# A minibinder interface on a Bacteroidota DUF3885 domain-containing protein

The surface covered by the binder spanned strands, helices and loops of the target, a DUF3885 domain-containing protein from Bacteroidota. It combined aromatic patches with charged side chains and backbone groups available for hydrogen bonding.

Target sequence, possibly a single domain of the protein: MKEKLEQELNYLGSNIELTDFNTIERGLKFYLRFELGDTFNNGTKERVKQATKRASELFENHFEKDSVLYIIIYDFGDDMFAETPNHIYELLRSENIQTQQFEKNLATRYFDDEDNIERIKGKLTICKLERNGINYQEIFNGIANTVMGFSPTIHQLVYFFQPKTKKWFWMYDDRGCLMFSNETDDLKLNLLKFDKWIVESQREVMEKQFE

Starting minibinder, 94 residues: MKKFSFSLAFKFIVRRVIKSNIFKSVRNNPDISEEARKLVEKFEKVDDKLFNSDDFFFTVDPDLFEEYLETALEALKFLGGDPRIIEYIERLLR

Here is the predicted structure of the unmutated complex.
Amino acid sequence: MKEKLEQELNYLGSNIELTDFNTIERGLKFYLRFELGDTFNNGTKERVKQATKRASELFENHFEKDSVLYIIIYDFGDDMFAETPNHIYELLRSENIQTQQFEKNLATRYFDDEDNIERIKGKLTICKLERNGINYQEIFNGIANTVMGFSPTIHQLVYFFQPKTKKWFWMYDDRGCLMFSNETDDLKLNLLKFDKWIVESQREVMEKQFE
Amino acid sequence: MKKFSFSLAFKFIVRRVIKSNIFKSVRNNPDISEEARKLVEKFEKVDDKLFNSDDFFFTVDPDLFEEYLETALEALKFLGGDPRIIEYIERLLR
């Protein structure tokens, strides 16, 4: 599974390291960034509900129903940050999803010099599944809960990757998520459909990608 | 000019830990002082500024991220936040 995923990532360039997502990110071409939580106040259940709903709708429009995806999970392994640290793994297990897990030193901070990468011990989890083979709504709810201080929690970073189309999706907290694609056509459609949710501070930058 | 960045994972893990503890502390402390409320508002402004910077992955301005950690620390100390998280932020600021 890991070796096959690494082959699928070769389109991003040389020196790709799964233990350092920044090596993947540098190769990503086109993106959209969406606002999930505003204008609900921080620390409210209404904010979590909206963020979950918006992330789910965006996810469903980015990946077709029959899409085969990788999930890549970065776990920095400090239980003081999470009330339910195993929730994401229990969701995978309950759907009988096969995973590969690796104990790895994960990149935390780097400088312009590659020799100055700081790393901490954590877990890298990889699985391959169909879009509807996992309760992704519960994943997004867990992410938003974590940031807003509710339970159940998902403190891990959870990336979705579709090898066939080179599409990525990442909900990074209650406030936002990112869609990536190697092609602009699908992103143009999503920009139009979800215009009201685009992060306005980056709208001009994102629109220039399509000129 | 000097350039450095946090990895994406580290930046957002730290933000999740900090935000969760602040908002949980506010919910659990119905009698917070006006000074504490002002410190939380100050933190929220810096968090908005960090979110609205144009670098979603790469180069968060190191001074802005340091300000984020400092305002969070000030709020958490006043709220009586989790001592382990306070110590964690203090280590990051060293």

All structures and effects on binding came from a predictive model and its assessment of the interface, and none was measured. Each design introduced binder mutations into the current lead, initially the starting sequence, and was compared with that lead.

## 1. Alanine in place of Val17, glutamine in place of Asp47

The calculation disfavored alanine in place of Val17 with glutamine in place of Asp47. Ala17, in helix 1, still lay against target Phe81, while Gln47, in helix 2, lost a marginal contact with target Arg175. The binder shifted and gave up packing elsewhere, a change attributable to neither mutation individually.

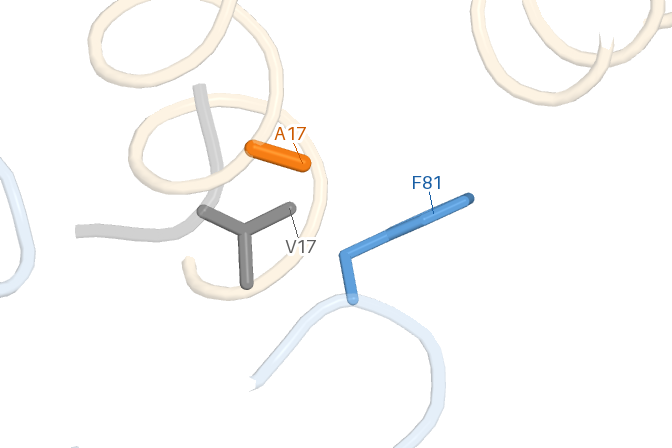
Alanine in place of Val17 beside target Phe81, with the old side chain gray, the new one orange and the target blue. Throughout, dashed lines are the polar contacts of just the one model drawn; some don't hold up in repeat predictions, and the text doesn't count them.

## 2. Histidine in place of Arg15, leucine in place of Lys19

Histidine in place of Arg15 and leucine in place of Lys19 were together predicted to diminish binding sharply. The original helix 1 residues formed salt bridges with target Asp173 and Asp174, respectively. The variant could not be placed reliably, so the apparent need for positive charge opposite this acidic loop remained an inference.

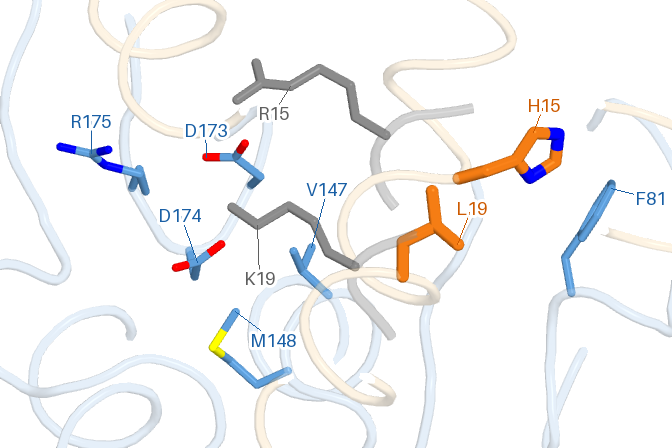
Histidine in place of Arg15 and leucine in place of Lys19, superimposed on the earlier pose near target Asp173 and Asp174.

## 3. Tyrosine in place of Arg16

Tyrosine in place of Arg16 left predicted binding about the same. The arginine had hydrogen-bonded to the target backbone at Ile154, His155, Gln156 and Tyr172. In a shifted pose, the ring rested against target Phe81, Thr146, Val147 and His155, perhaps compensating through packing.

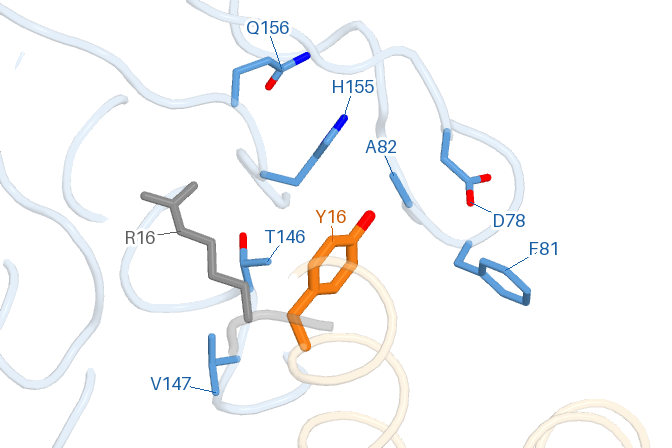
Tyrosine in place of Arg16 among target Phe81, Thr146, Val147 and His155.

## 4. Aspartate in place of Phe23

Aspartate in place of Phe23 was strongly disfavored by the calculation. The ring, in helix 1, had covered target Asn42, Gly43 and Met148, whereas aspartate only grazed target Val147 and Met148. A short, charged side chain probably could not fill this site.

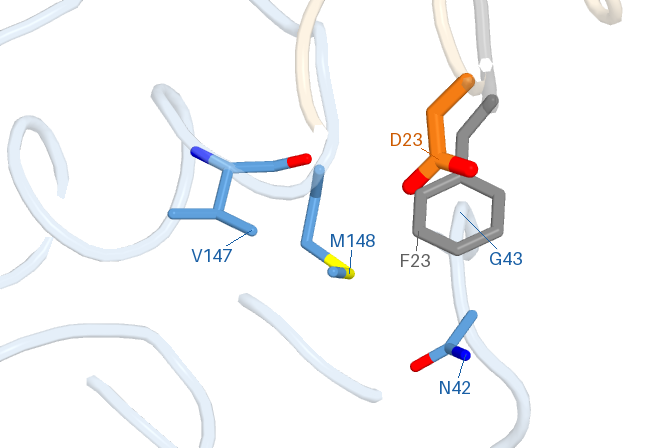
Aspartate in place of Phe23 near target Asn42, Gly43 and Met148.

## 5. Tyrosine in place of Arg16, glutamine in place of Phe58

The calculation was largely indifferent to tyrosine in place of Arg16 combined with glutamine in place of Phe58. The pose moved, and Tyr16 now hydrogen-bonded to target Asp78. Binder loop position 58 exchanged packing against target Glu25 and Arg26 for a hydrogen bond to that arginine.

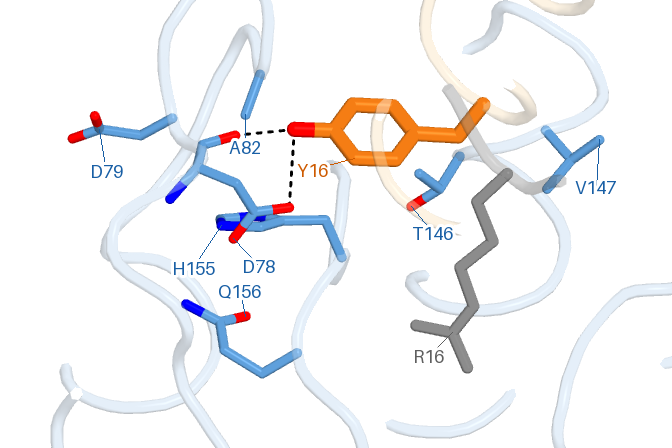
Tyrosine in place of Arg16 near target Asp78, Thr146, Val147 and His155.

## 6. Tyrosine in place of Arg27

With tyrosine in place of Arg27, binding was predicted to diminish greatly. This helix 1 arginine had hydrogen-bonded to the backbone of target Gly43, Met148 and Gly149 and leaned on target Phe150. Tyrosine merely brushed target Gly43, suggesting that a rigid ring could not replace a flexible donor linking these parts of the target.

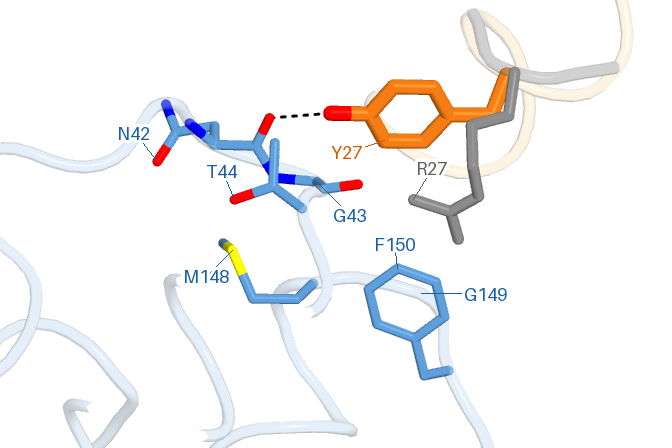
Tyrosine in place of Arg27 near target Gly43, Met148, Gly149 and Phe150.

## 7. Tyrosine in place of Lys24

Predicted binding was essentially unchanged by tyrosine in place of Lys24. A salt bridge to target Glu83 gave way to glancing contacts with target Glu83 and Gly149, so this charge pair appeared dispensable.

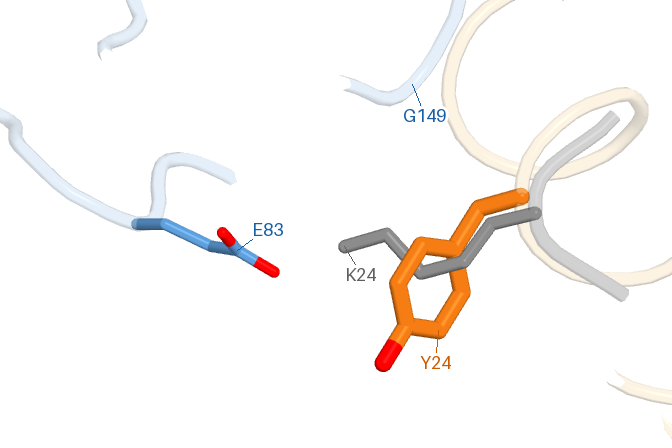
Tyrosine in place of Lys24 beside target Glu83 and Gly149.

## 8. Tyrosine in place of Phe56, tryptophan in place of Tyr88

Tyrosine in place of Phe56 with tryptophan in place of Tyr88 was roughly neutral in the calculation. As the pose shifted, binder loop position 56 left target Tyr31, Arg33, Leu178 and Phe180, while Trp88 in helix 4 retained contact with target Met80. The contacts did not explain why the lost packing was tolerated.

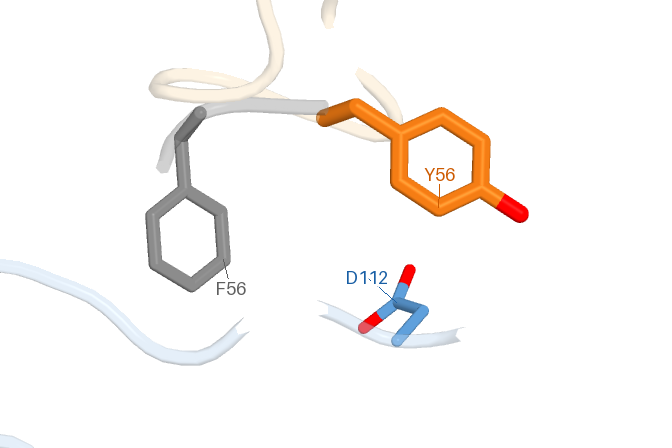
Tyrosine in place of Phe56 near target Asp112, with the earlier binder superimposed on the new pose.

## 9. Tyrosine in place of Phe12

Tyrosine in place of Phe12 made no clear difference to predicted binding. Packing against target Trp170 and Tyr172 was replaced by contact with target Leu157 and a hydrogen bond to the backbone of target Tyr172, plausibly an even trade.

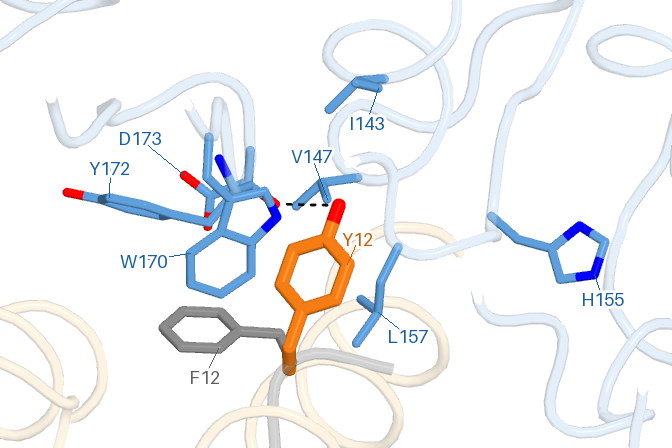
Tyrosine in place of Phe12 among target Leu157, Trp170 and Tyr172.

## 10. Leucine in place of Phe58

The calculation disfavored leucine in place of Phe58. Phenylalanine had lain against target Glu25 and Arg26, but leucine made no persistent contact. In this lead, the loss may have mattered because nothing replaced it, unlike with glutamine in design 5. The starting sequence remained the current lead.

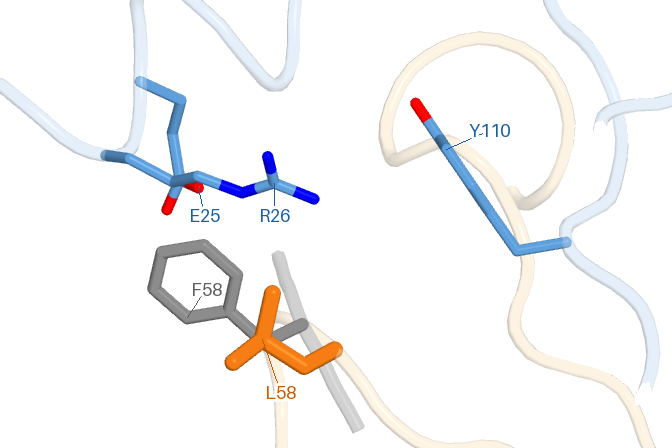
Leucine in place of Phe58 near target Glu25 and Arg26.

## 11. Tyrosine in place of Phe51

Tyrosine in place of Phe51 was predicted to boost binding. This helix 2 residue kept its backbone hydrogen bond to target Arg33 and its packing among target Arg33, Tyr172, Arg175 and Val199. It added hydrogen bonds to target Glu35 and Tyr172 and to the backbone of target Arg175. The hydroxyl probably satisfied polar groups lining a pocket that already suited the ring. This design became the current lead.

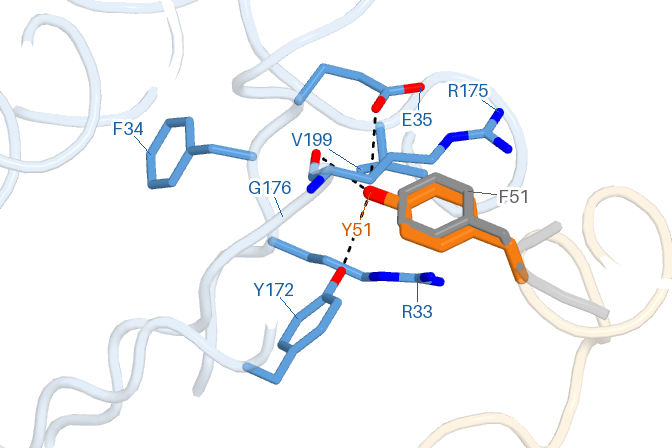
Tyrosine in place of Phe51 among target Arg33, Glu35, Tyr172 and Arg175.

## 12. Aspartate in place of Tyr51

Binding was predicted to diminish with aspartate in place of Tyr51. Aspartate formed salt bridges with target Arg33 and Arg175 but lost the hydroxyl's hydrogen bonds and the packing against target Tyr172 and Val199. Complementary charge apparently could not substitute for filling the pocket, and Tyr51 was retained.

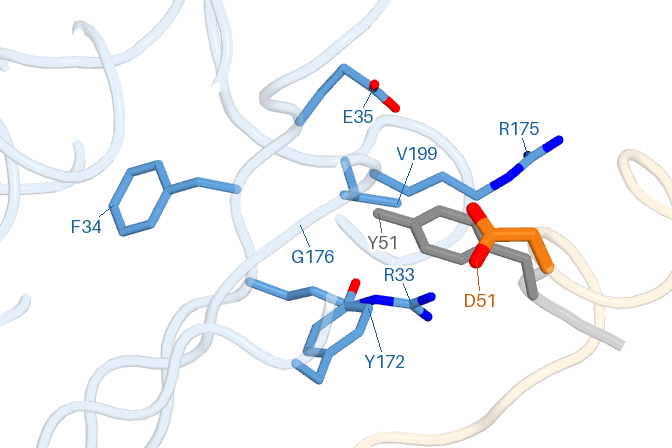
Aspartate in place of Tyr51 among target Arg33, Tyr172, Arg175 and Val199.

## 13. Valine in place of Phe10 and Arg27

Valine in place of both Phe10 and Arg27 was disfavored by the calculation. In helix 1, Phe10 had contacted target Phe76 and Thr108, whereas Val10 met target Thr108 and Arg109. Val27 packed against target Gly43 and Phe150 without the arginine's hydrogen bonds. That loss echoed design 6, although either mutation could have contributed.

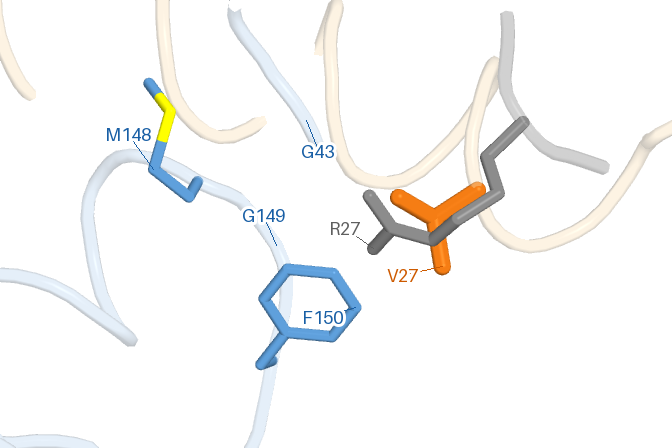
Valine in place of Arg27 near target Gly43 and Phe150.

## 14. Alanine in place of Phe10, aspartate in place of Glu44

Alanine in place of Phe10, paired with aspartate in place of Glu44, was predicted to diminish binding. Asp44 in helix 2 preserved the hydrogen bond to target Asn42, but Ala10 lost target Phe76 and scarcely reached target Thr108. The pose shifted, and binder Ser5 lost its backbone pairing with target Tyr110. Removal of the ring was a plausible cause, though not an isolated one.

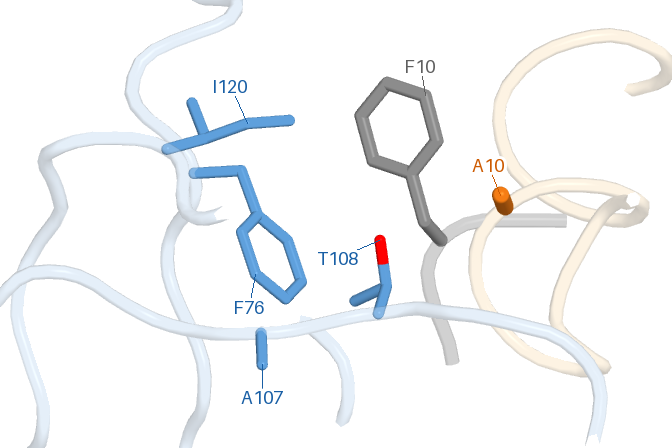
Alanine in place of Phe10 near target Phe76 and Thr108.

## 15. Tyrosine in place of Phe23, isoleucine in place of Thr59

The calculation disfavored tyrosine in place of Phe23 with isoleucine in place of Thr59. Tyr23 kept the ring's packing and added a hydrogen bond to target Asn42, while binder loop position 59 had no stable contact before or after. The binder's first strand lost contacts with target Tyr110 and Phe111, but the local changes offered no clear explanation.

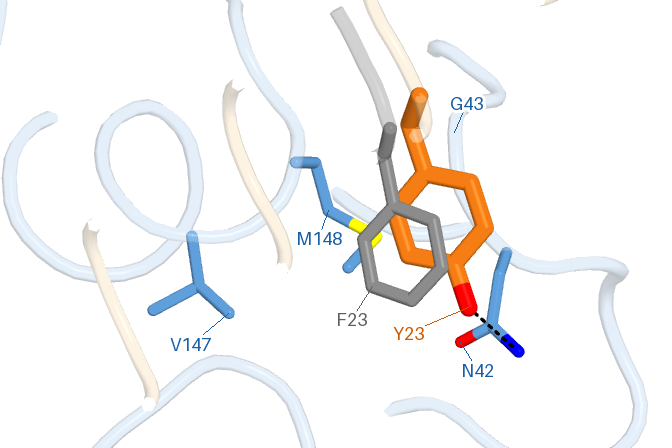
Tyrosine in place of Phe23 beside target Asn42, Gly43 and Met148.

## 16. Tyrosine in place of Ile13, aspartate in place of Phe58

Tyrosine in place of Ile13 with aspartate in place of Phe58 was favored by the calculation. In helix 1, Ile13 had contacted target Phe76, Gln156 and Leu157, and Tyr13 kept only the phenylalanine. Phe58 only skimmed target Glu25 in this lead, and Asp58 made no lasting contact. Binder Arg16 gained packing against target Ile143 and a hydrogen bond to the backbone of target Met171. Helix 1 may have settled more favorably, but neither mutation could be credited alone. Both were carried into the current lead.

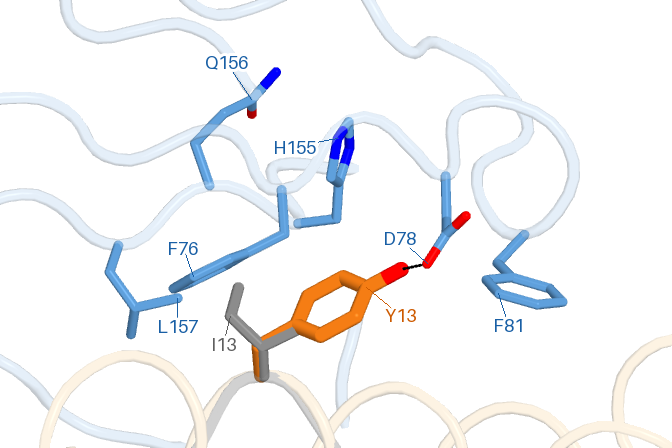
Tyrosine in place of Ile13 near target Phe76, Gln156 and Leu157.

## 17. Tyrosine in place of Leu8, glutamine in place of Phe10

Together, tyrosine in place of Leu8 and glutamine in place of Phe10 were predicted to diminish binding. Tyr8, early in helix 1, hydrogen-bonded to target Glu25 but lost the leucine's contacts with target Phe21 and Asn22. Gln10 left target Phe76 and Thr108 and just reached target Ile120. Reduced hydrophobic packing at either position may have been responsible.

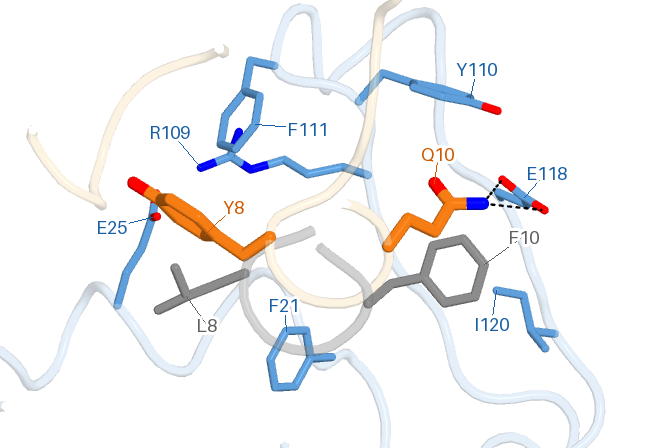
Tyrosine in place of Leu8 and glutamine in place of Phe10 near target Phe21, Glu25 and Ile120.

## The resulting binder and the target's preferences

Design 16 was the best overall and was predicted to bind better than the starting sequence, with a confidently modelled interface. It carried the mutations to Tyr13, Tyr51 and Asp58.

Final sequence: MKKFSFSLAFKFYVRRVIKSNIFKSVRNNPDISEEARKLVEKFEKVDDKLYNSDDFFDTVDPDLFEEYLETALEALKFLGGDPRIIEYIERLLR

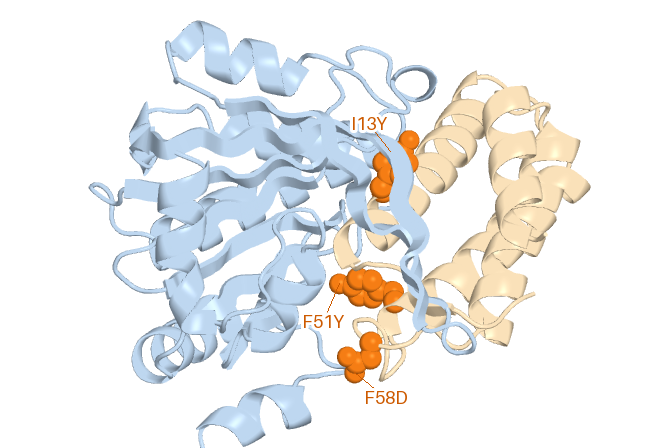
The final complex, with the target pale blue, the binder pale orange and binder Tyr13, Tyr51 and Asp58 as orange spheres.

The predictions favored an interface carried by binder helix 1 and position 51 in helix 2. In helix 1, they preferred phenylalanine at 23 against target Met148 and arginine at 27 to donate hydrogen bonds to the target backbone. At 51 they favored a ring, especially tyrosine, whose hydroxyl reached target Glu35. Evidence from paired mutations also supported positive charges at binder positions 15 and 19 opposite target Asp173 and Asp174, phenylalanine at 10, and Tyr13 together with Asp58. Binder positions 12, 16 and 24 tolerated tyrosine without gain. The calculations argued against aspartate at 23 or 51, tyrosine at 27, leucine at 58 in the starting background, and removing the charges at 15 and 19 together.